# Side-chain replacements in a minibinder against 6-O-methylguanine DNA methyltransferase

The target was a bacterial 6-O-methylguanine DNA methyltransferase.

Target sequence: MEEGLYERIYEVIRQIPRGRVATYGQIAALVGPPCGGRTVGYALAALGRRLDGPPVPWQRVINAQGKVSTGPNQQRLLEEEGVVFDEAGRTDLQRFGWPGPDPAWAAAHGCGAPPPAEPPGAESPQLRLF

Starting binder sequence: SKREEWKRITRAILAYVEENSGDLAIEQVTAGIRVYLELVDISNEDFIEQLIVMLEILIALLRGLGTPIGEKLARELEAVLESAKAAQ

This is the structural model for those sequences.
């Protein structure tokens, strides 16, 4: 069951085009309940023990503040794709945010609508990824 | 704490690996380890066991490169793993 959910998460992430980004909350909303932003985080962490399967463009998943969550390597990879970050390490989600998958793909895979940007003030040290 | 030191040492090794690898599989695994370190509470009973599994995979990938730097990094990471297993 958990393995099937993670594979759904990865499949949604694979739809993010090169040069675009999505937030943890956006991915969670597309996958639908019971998936939340923390579940997306756990699926990305599971890449640490995943040996095979199609590549997952994990670098394209960032937090609601427009910042990378895994460090300078993630930002470097996104910059190579054409994503721009300011001095504070933030990218413009209006400019570089993924509008969501093709509607026909979304319908065929049972995806919901993406949520609005993560609520202000949801950020804490232990929840900074989301 | 021992677990906080584990995180610090692991992050230091991941930084060296990332600077020295263009391998897609290695980058995906190091990213997963970094997310794991940020997300999972160090008091979680499975914390060390899961980290060891991921580090063993990374070691295998580093040796698979067939380069002196890959072998050096693999040996350094094995030292971290050996220390961790002894502390359990």
């Amino acid at each position: 069951m958990e393995e099937g959910l993670y594979e759904r998460i990865y499949e949604v992430i694979r739809q993010i085009p090169r040069g675009r980004v999505a937030t943890y909350g956006q991915i969670a909303a597309l996958v639908g309940p019971p998936c939340g932003g923390r579940t997306v985080g756990y699926a990305l962490a599971a890449l640490g023990r995943r040996l095979d399967g199609p590549p997952v463009p994990w670098q394209r998943v960032i937090n609601a503040q427009g910042k990378v969550s895994t460090g300078p390597n993630q930002q470097r990879l996104l910059e190579e794709e054409g994503v721009v970050f300011d001095e504070a390490g933030r990218t413009d989600l209006q400019r570089f945010g993924w509008p969501g998958p093709d509607p026909a793909w979304a319908a065929a895979h049972g995806c919901g609508a993406p949520p609005p940007a993560e609520p202000p003030g949801a950020e804490s040290p232990q929840l900074r990824l989301f | 704490s021992k677990r906080e030191e584990w995180k610090r040492i692991t992050r230091a090794i991941l930084a060296y690996v990332e600077e020295n690898s263009g391998d897609l599989a290695i980058e995906q695994v190091t990213a997963g380890i970094r997310v794991y370190l940020e997300l999972v509470d160090i008091s979680n009973e499975d914390f060390i066991e899961q980290l060891i599994v991921m580090l063993e995979i990374l070691i295998a990938l580093l040796r698979g490169l067939g380069t002196p730097i890959g072998e050096k990094l693999a040996r350094e990471l094995e030292a971290v793993l050996e220390s961790a297993k002894a502390a359990q």

All structures and outcomes below came from comparing computed predictions, and none was measured.

## A to L at position 31

Replacing A with L at position 31 probably left the modelled binder holding the target less tightly. In the binder's second helix, A31 had rested against target W58, and leucine also reached target T70. However, binder Q28 left W58 and switched hydrogen-bond partners, so the added contact may have come at a neighbour's expense. The starting design was kept.

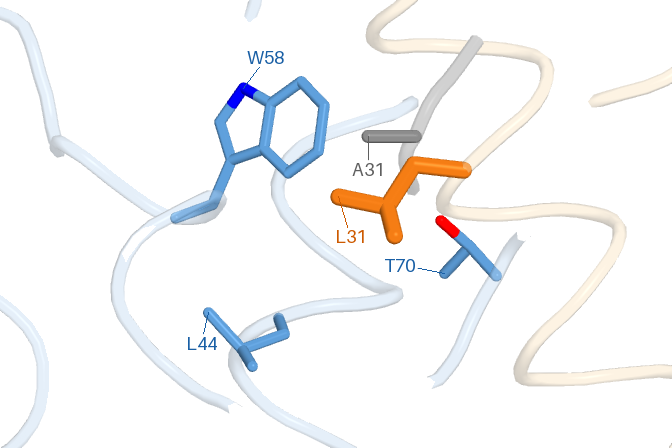
A to L at position 31, with the old side chain in gray, the new one in orange, and target L44, W58 and T70 in blue. The close-ups each come from a single predicted structure, whose polar contacts are dashed; the description keeps to bonds found in a majority of the models.

## G to S at position 32

Predicted binding after G to S at position 32 was far weaker. Binder G32, in the second helix, had lightly brushed target L44, A45, L47 and G48. The mutant could not be placed reliably and was dropped. Glycine lets helices approach closely, and there may have been no room even for serine.

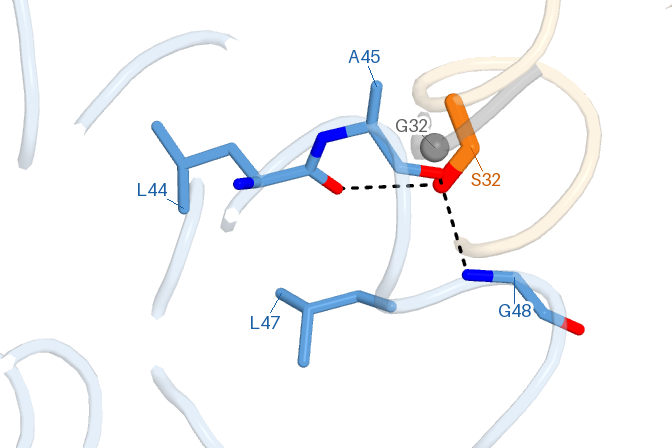
G to S at position 32, beside target L44, A45, L47 and G48.

## R to E at position 34 and Y to L at position 36

Given R to E at position 34 and Y to L at position 36, the mutant was expected to bind far less well than the starting design. In the second helix, binder R34 had touched target T70, and binder Y36 target A45. No dependable arrangement emerged for the mutant, and neither replacement could be blamed alone. Both were discarded.

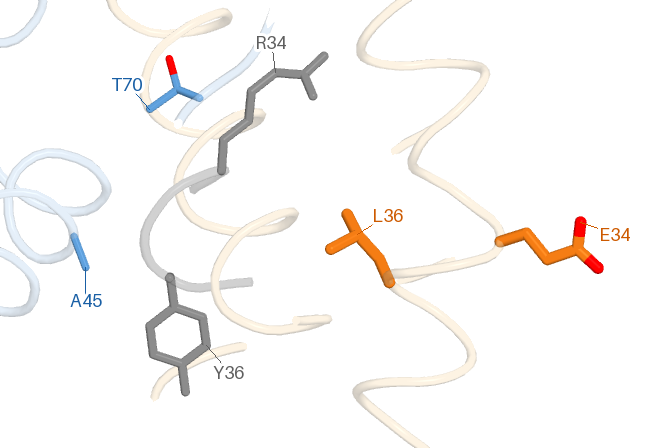
R to E at position 34 and Y to L at position 36, overlaid on the earlier design's pose, with target A45 and T70.

## V to D at position 40

Our model estimated that V to D at position 40 greatly boosted binding. Valine, in the loop after the binder's second helix, had no consistent partner, whereas aspartate formed a salt bridge with target R38. Pairing opposite charges likely explained the gain. This mutant became the best design so far.

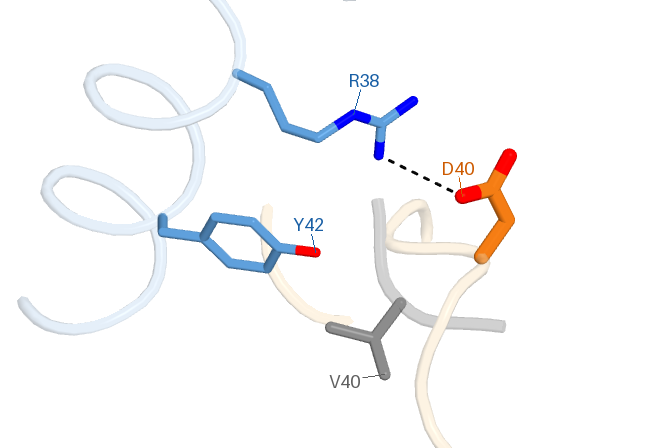
V to D at position 40, near target R38 and Y42.

## A to L at position 31, with D40 in place

In the prediction, A to L at position 31 probably left this newer binder attached far less tightly. Leucine again added target T70 to its contact with target W58, and binder Q28 again left W58. Binder V29 also lost target G48. Leucine seemed to unsettle its neighbours in both backgrounds and was not kept.

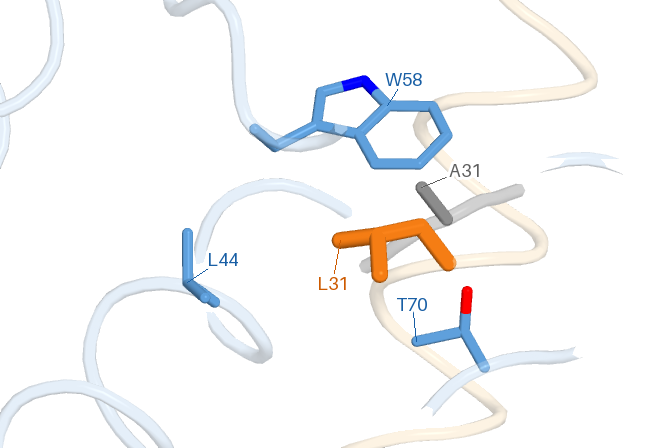
A to L at position 31, with target L44, W58 and T70.

## L to I at position 39

Computed binding after L to I at position 39 was about the same. Leucine in the binder's loop had touched target Y42 and F130, while isoleucine kept only Y42, suggesting that the F130 contact mattered little. The binder retained L39.

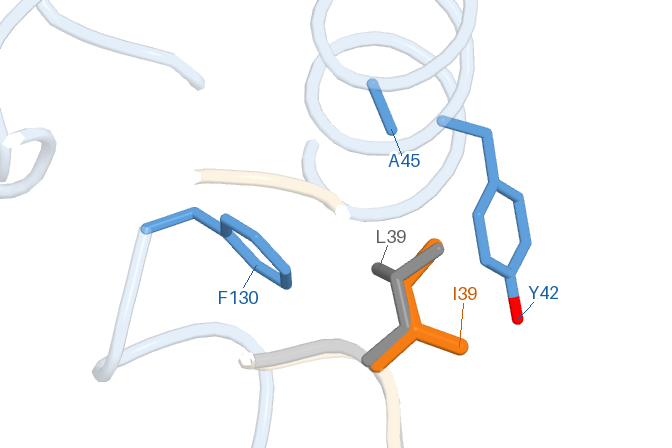
L to I at position 39, near target Y42, A45 and F130.

## A to K at position 25 and Y to L at position 36

Given A to K at position 25 and Y to L at position 36, the mutant was expected to surpass the best design so far in binding. Both sites lay in the second helix. Binder K25 grazed target L51, where alanine had made no steady contact, and binder L36 only skimmed target A45, on which tyrosine had rested.

Elsewhere, binder Q28 traded its hydrogen bond to the backbone of target V56 for bonds to the backbones of target L47 and R50. Binder V29 gained target L51, although binder D40 lost its salt bridge. The benefit may have come from this reseating, but could not be assigned to either replacement. Both were carried forward.

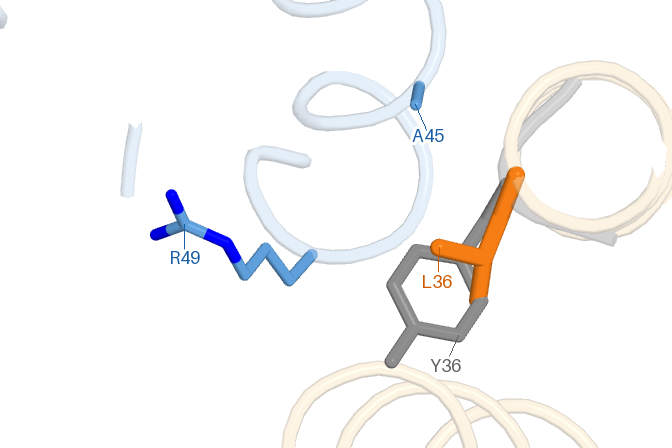
Y to L at position 36, beside target A45 and R49.

## D to W at position 41

Our model estimated that D to W at position 41 sharply diminished binding. In the binder's loop, D41 had lain against target R38 and Y42, making a salt bridge with the first and a hydrogen bond with the second. The mutant's placement was uncertain, plausibly because a bulky, uncharged ring could not reproduce those interactions. Aspartate stayed.

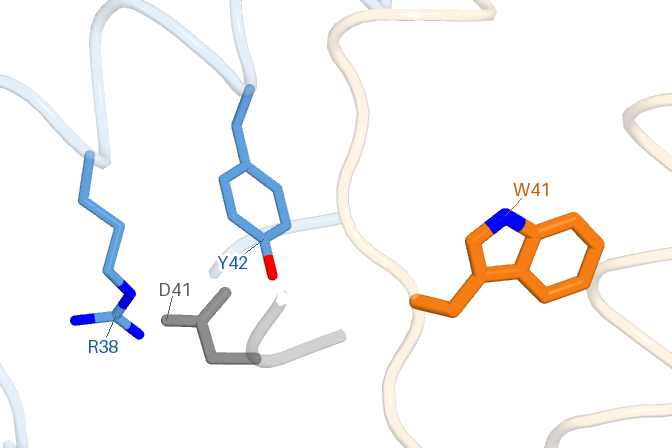
D to W at position 41, overlaid on the earlier design's pose, with target R38 and Y42.

## V to A at position 29

Replacing V with A at position 29 probably left the modelled binder holding on about as tightly. Valine in the second helix had pressed against target G48 and L51, which alanine scarcely reached. Binder K25 gained a salt bridge with target D52 and binder I57 met target L51, perhaps compensating. Valine was retained.

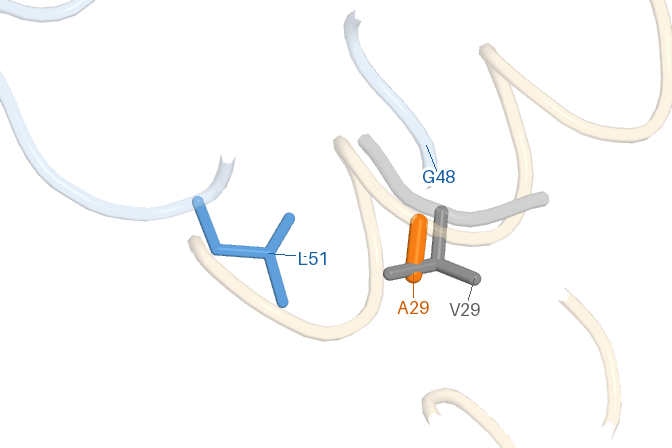
V to A at position 29, beside target G48 and L51.

## E to D at position 27

Predicted binding after E to D at position 27 was essentially unchanged. From the second helix, both acids made only glancing contact with target W58, N73 and L77, so shortening the side chain apparently sacrificed little. The replacement was not adopted.

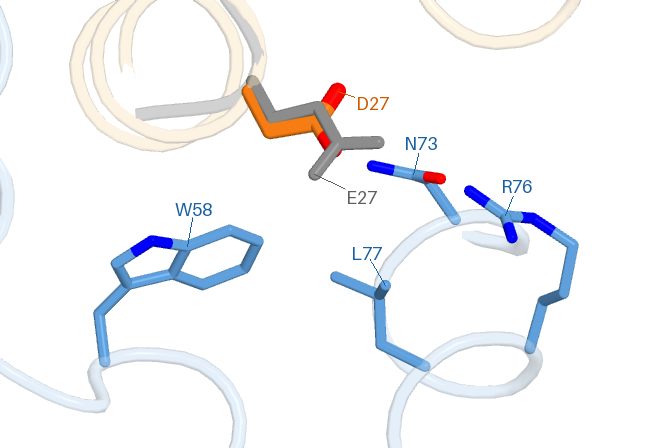
E to D at position 27, near target W58, N73, R76 and L77.

## M to F at position 54

Given M to F at position 54, the mutant was expected to fall far short of the best design so far in binding. Methionine in the third helix had lain against target G48 and R49. Phenylalanine added target A45, but binder V29, D41 and I42 each lost a packing contact. The rigid ring may have propped apart surfaces that flexible methionine allowed to meet. Methionine stayed.

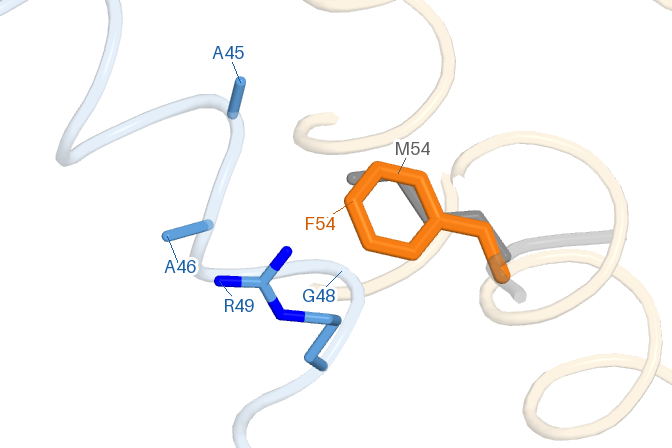
M to F at position 54, with target A45, A46, G48 and R49.

## Q to I at position 28

Our model estimated that Q to I at position 28 greatly diminished binding. Binder Q28, in the second helix, had touched target L47 and hydrogen-bonded to the backbones of target L47 and R50. Isoleucine met target L47 and L51, but its side chain could form no hydrogen bonds. Hydrophobic contact seemed a poor substitute, and glutamine was kept.

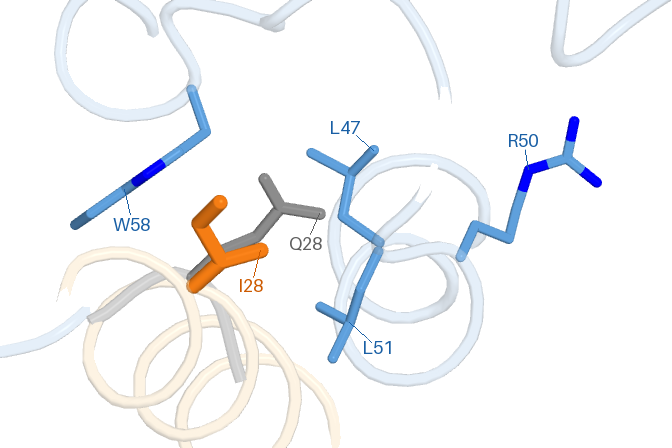
Q to I at position 28, among target L47, R50, L51 and W58.

## Q to K at position 28

In the prediction, Q to K at position 28 probably left the binder far more loosely bound. Lysine still touched target L47 and bonded to the backbone of target R50, but the hydrogen bond to L47 disappeared. Together with the isoleucine mutant, this suggested that the site needed the particular geometry of glutamine's neutral amide. Lysine was rejected.

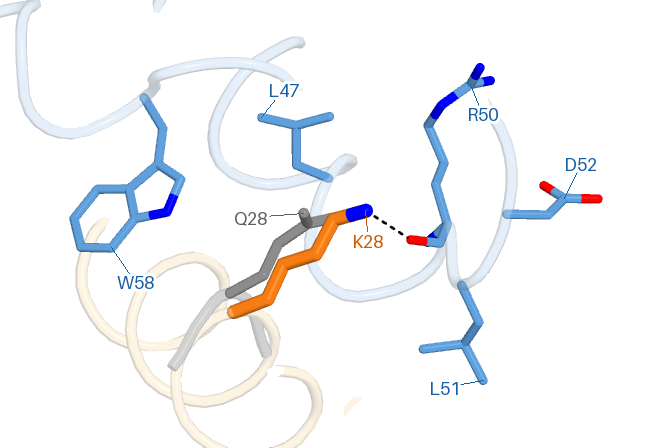
Q to K at position 28, among target L47, R50, L51, D52 and W58.

## A to F at position 31

Computed binding after A to F at position 31 was stronger. Alanine had reached only target W58, whereas phenylalanine lay against target L44, W58 and T70. Binder E27 also gained W58, though a few contacts elsewhere were lost. Since leucine had fared worse, size alone was an unlikely explanation. A flat aromatic ring may have fitted beside the tryptophan better than a branched chain, although the surrounding binder had also changed. This mutant became the best design so far.

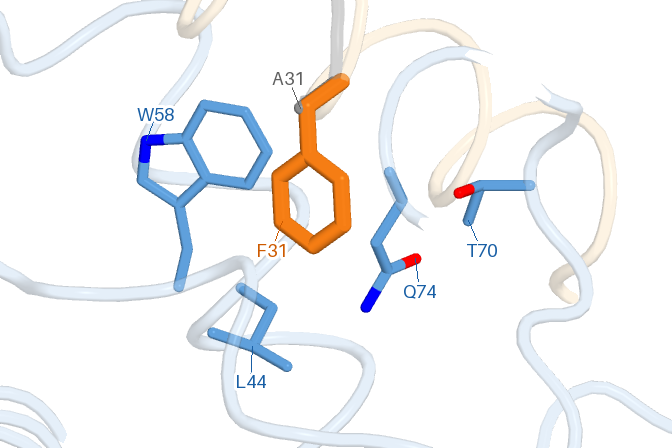
A to F at position 31, with target L44, W58, T70 and Q74.

## E to Q at position 27

Given E to Q at position 27, the mutant was expected to roughly equal the best design so far in binding. By now, binder E27 touched target W58 and formed a salt bridge with target R76. Glutamine kept W58 and hydrogen-bonded to target N73 instead, apparently an even trade. Glutamate remained.

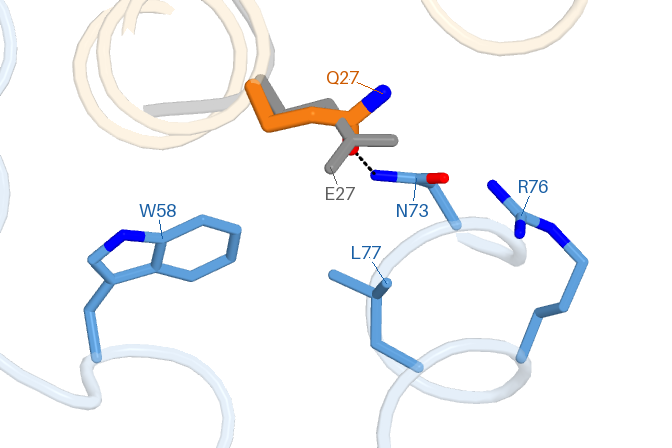
E to Q at position 27, near target W58, N73, R76 and L77.

## D to E at position 40 and L to F at position 61

Our model estimated that D to E at position 40 with L to F at position 61 diminished binding. Binder D40 had regained its salt bridge with target R38, but glutamate found no steady partner despite carrying the same charge. In the third helix, binder L61 had grazed target L51, and phenylalanine made no lasting contact. The lost bridge was a plausible cause, but the two effects could not be separated. Neither replacement was kept.

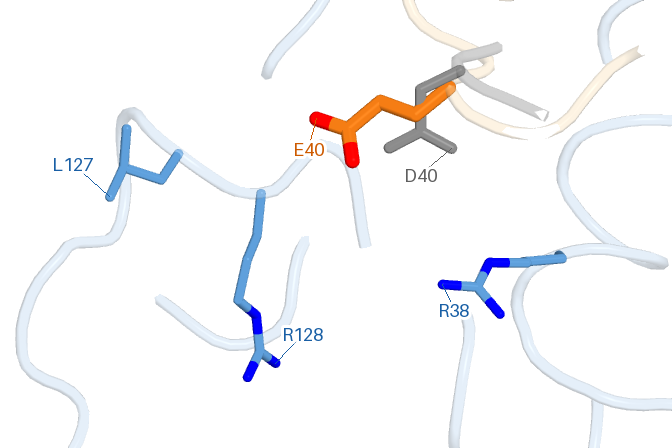
D to E at position 40, near target R38, L127 and R128.

## V to S at position 29

Replacing V with S at position 29 probably left the modelled binder gripping far less tightly. Valine had rested on target L51, while serine met target G48 and hydrogen-bonded to its backbone. Binder Q28 also lost L51, and binder R34 lost its hydrogen bond to target T70. Because alanine had been tolerated earlier, polarity seemed a likelier problem than small size. Valine stayed.

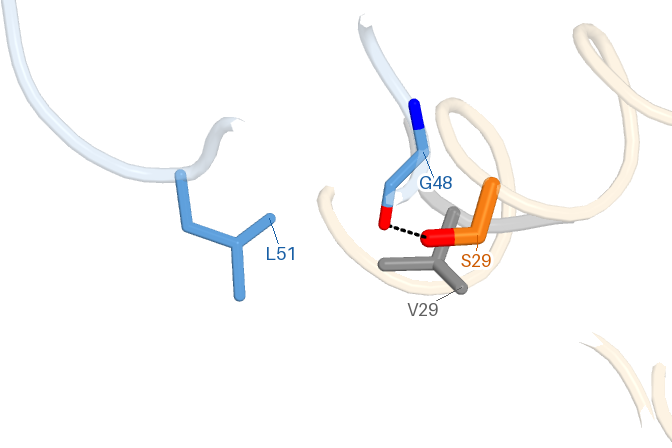
V to S at position 29, beside target G48 and L51.

## R to L at position 34

Predicted binding after R to L at position 34 was about the same. Leucine preserved arginine's packing against target T70 without the hydrogen bond to its backbone, so neither that bond nor the positive charge appeared essential. Arginine was retained.

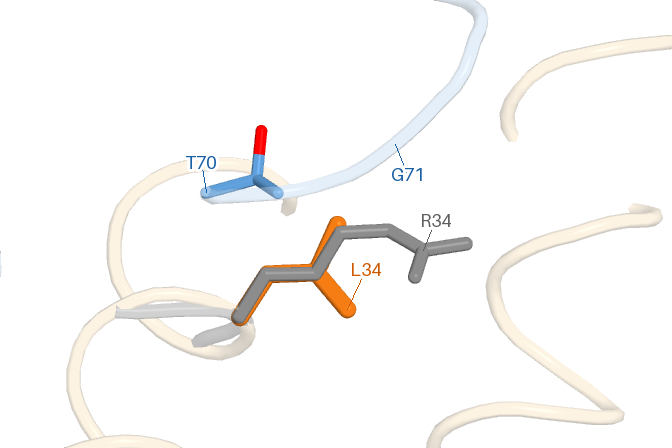
R to L at position 34, beside target T70 and G71.

## D to G at position 40

Given D to G at position 40, the mutant was expected to fall short of the best design so far in binding. Glycine gave up the salt bridge with target R38 and merely brushed target Q126. Binder D41 and I42 each lost an interaction with target Y42, suggesting that aspartate also helped position the loop. It was kept.

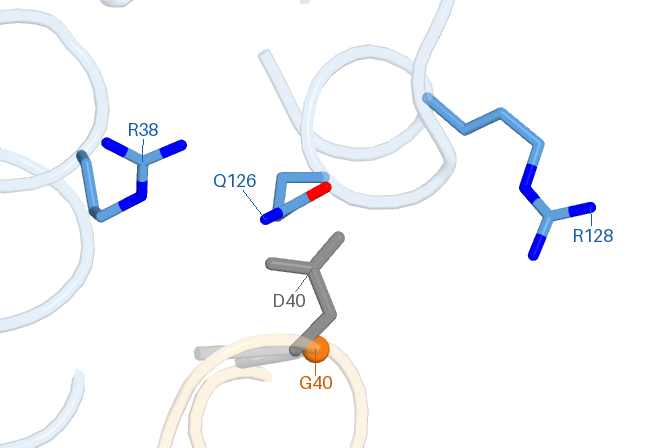
D to G at position 40, near target R38, Q126 and R128.

## The final design

The best design overall carried V to D at position 40, A to K at position 25, Y to L at position 36 and A to F at position 31. It was predicted to bind far better than the start, with a confidently modelled interface.

Final binder sequence: SKREEWKRITRAILAYVEENSGDLKIEQVTFGIRVLLELDDISNEDFIEQLIVMLEILIALLRGLGTPIGEKLARELEAVLESAKAAQ

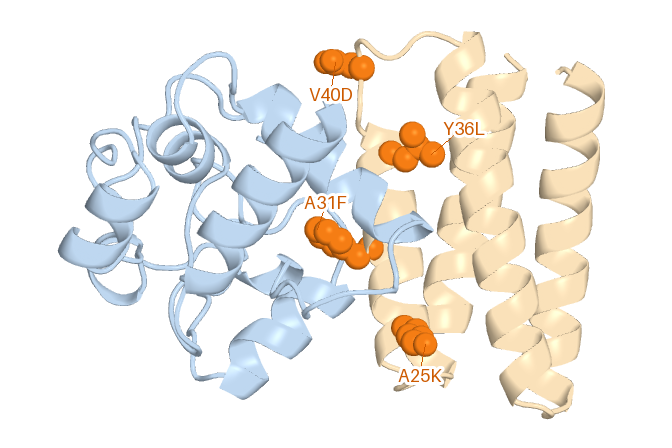
The whole final complex, with the target in pale blue, the binder in pale orange and the side chains that differ from the start as orange spheres.

## What this target wanted from a binder

In the binder's second helix, the predictions favored glutamine at position 28 to hydrogen-bond to the target backbone, a small nonpolar residue at 29, phenylalanine at 31 against target L44, W58 and T70, and glycine at 32. Binder K25 and L36 were favored as a pair.

In the binder's loop, they favored aspartates at positions 40 and 41, facing target R38 and Y42. In the third helix, they preferred flexible methionine at 54 against target G48 and R49. Binder positions 27, 34 and 39 tolerated the single replacements tried.

The predictions argued against isoleucine or lysine at binder position 28, serine at 29 or 32, leucine at 31, valine or glycine at 40, tryptophan at 41 and phenylalanine at 54. They also disfavored the binder pairs E34 with L36 and E40 with F61. An added contact was not enough by itself, since several mutants gained one and still lost predicted affinity as contacts elsewhere gave way.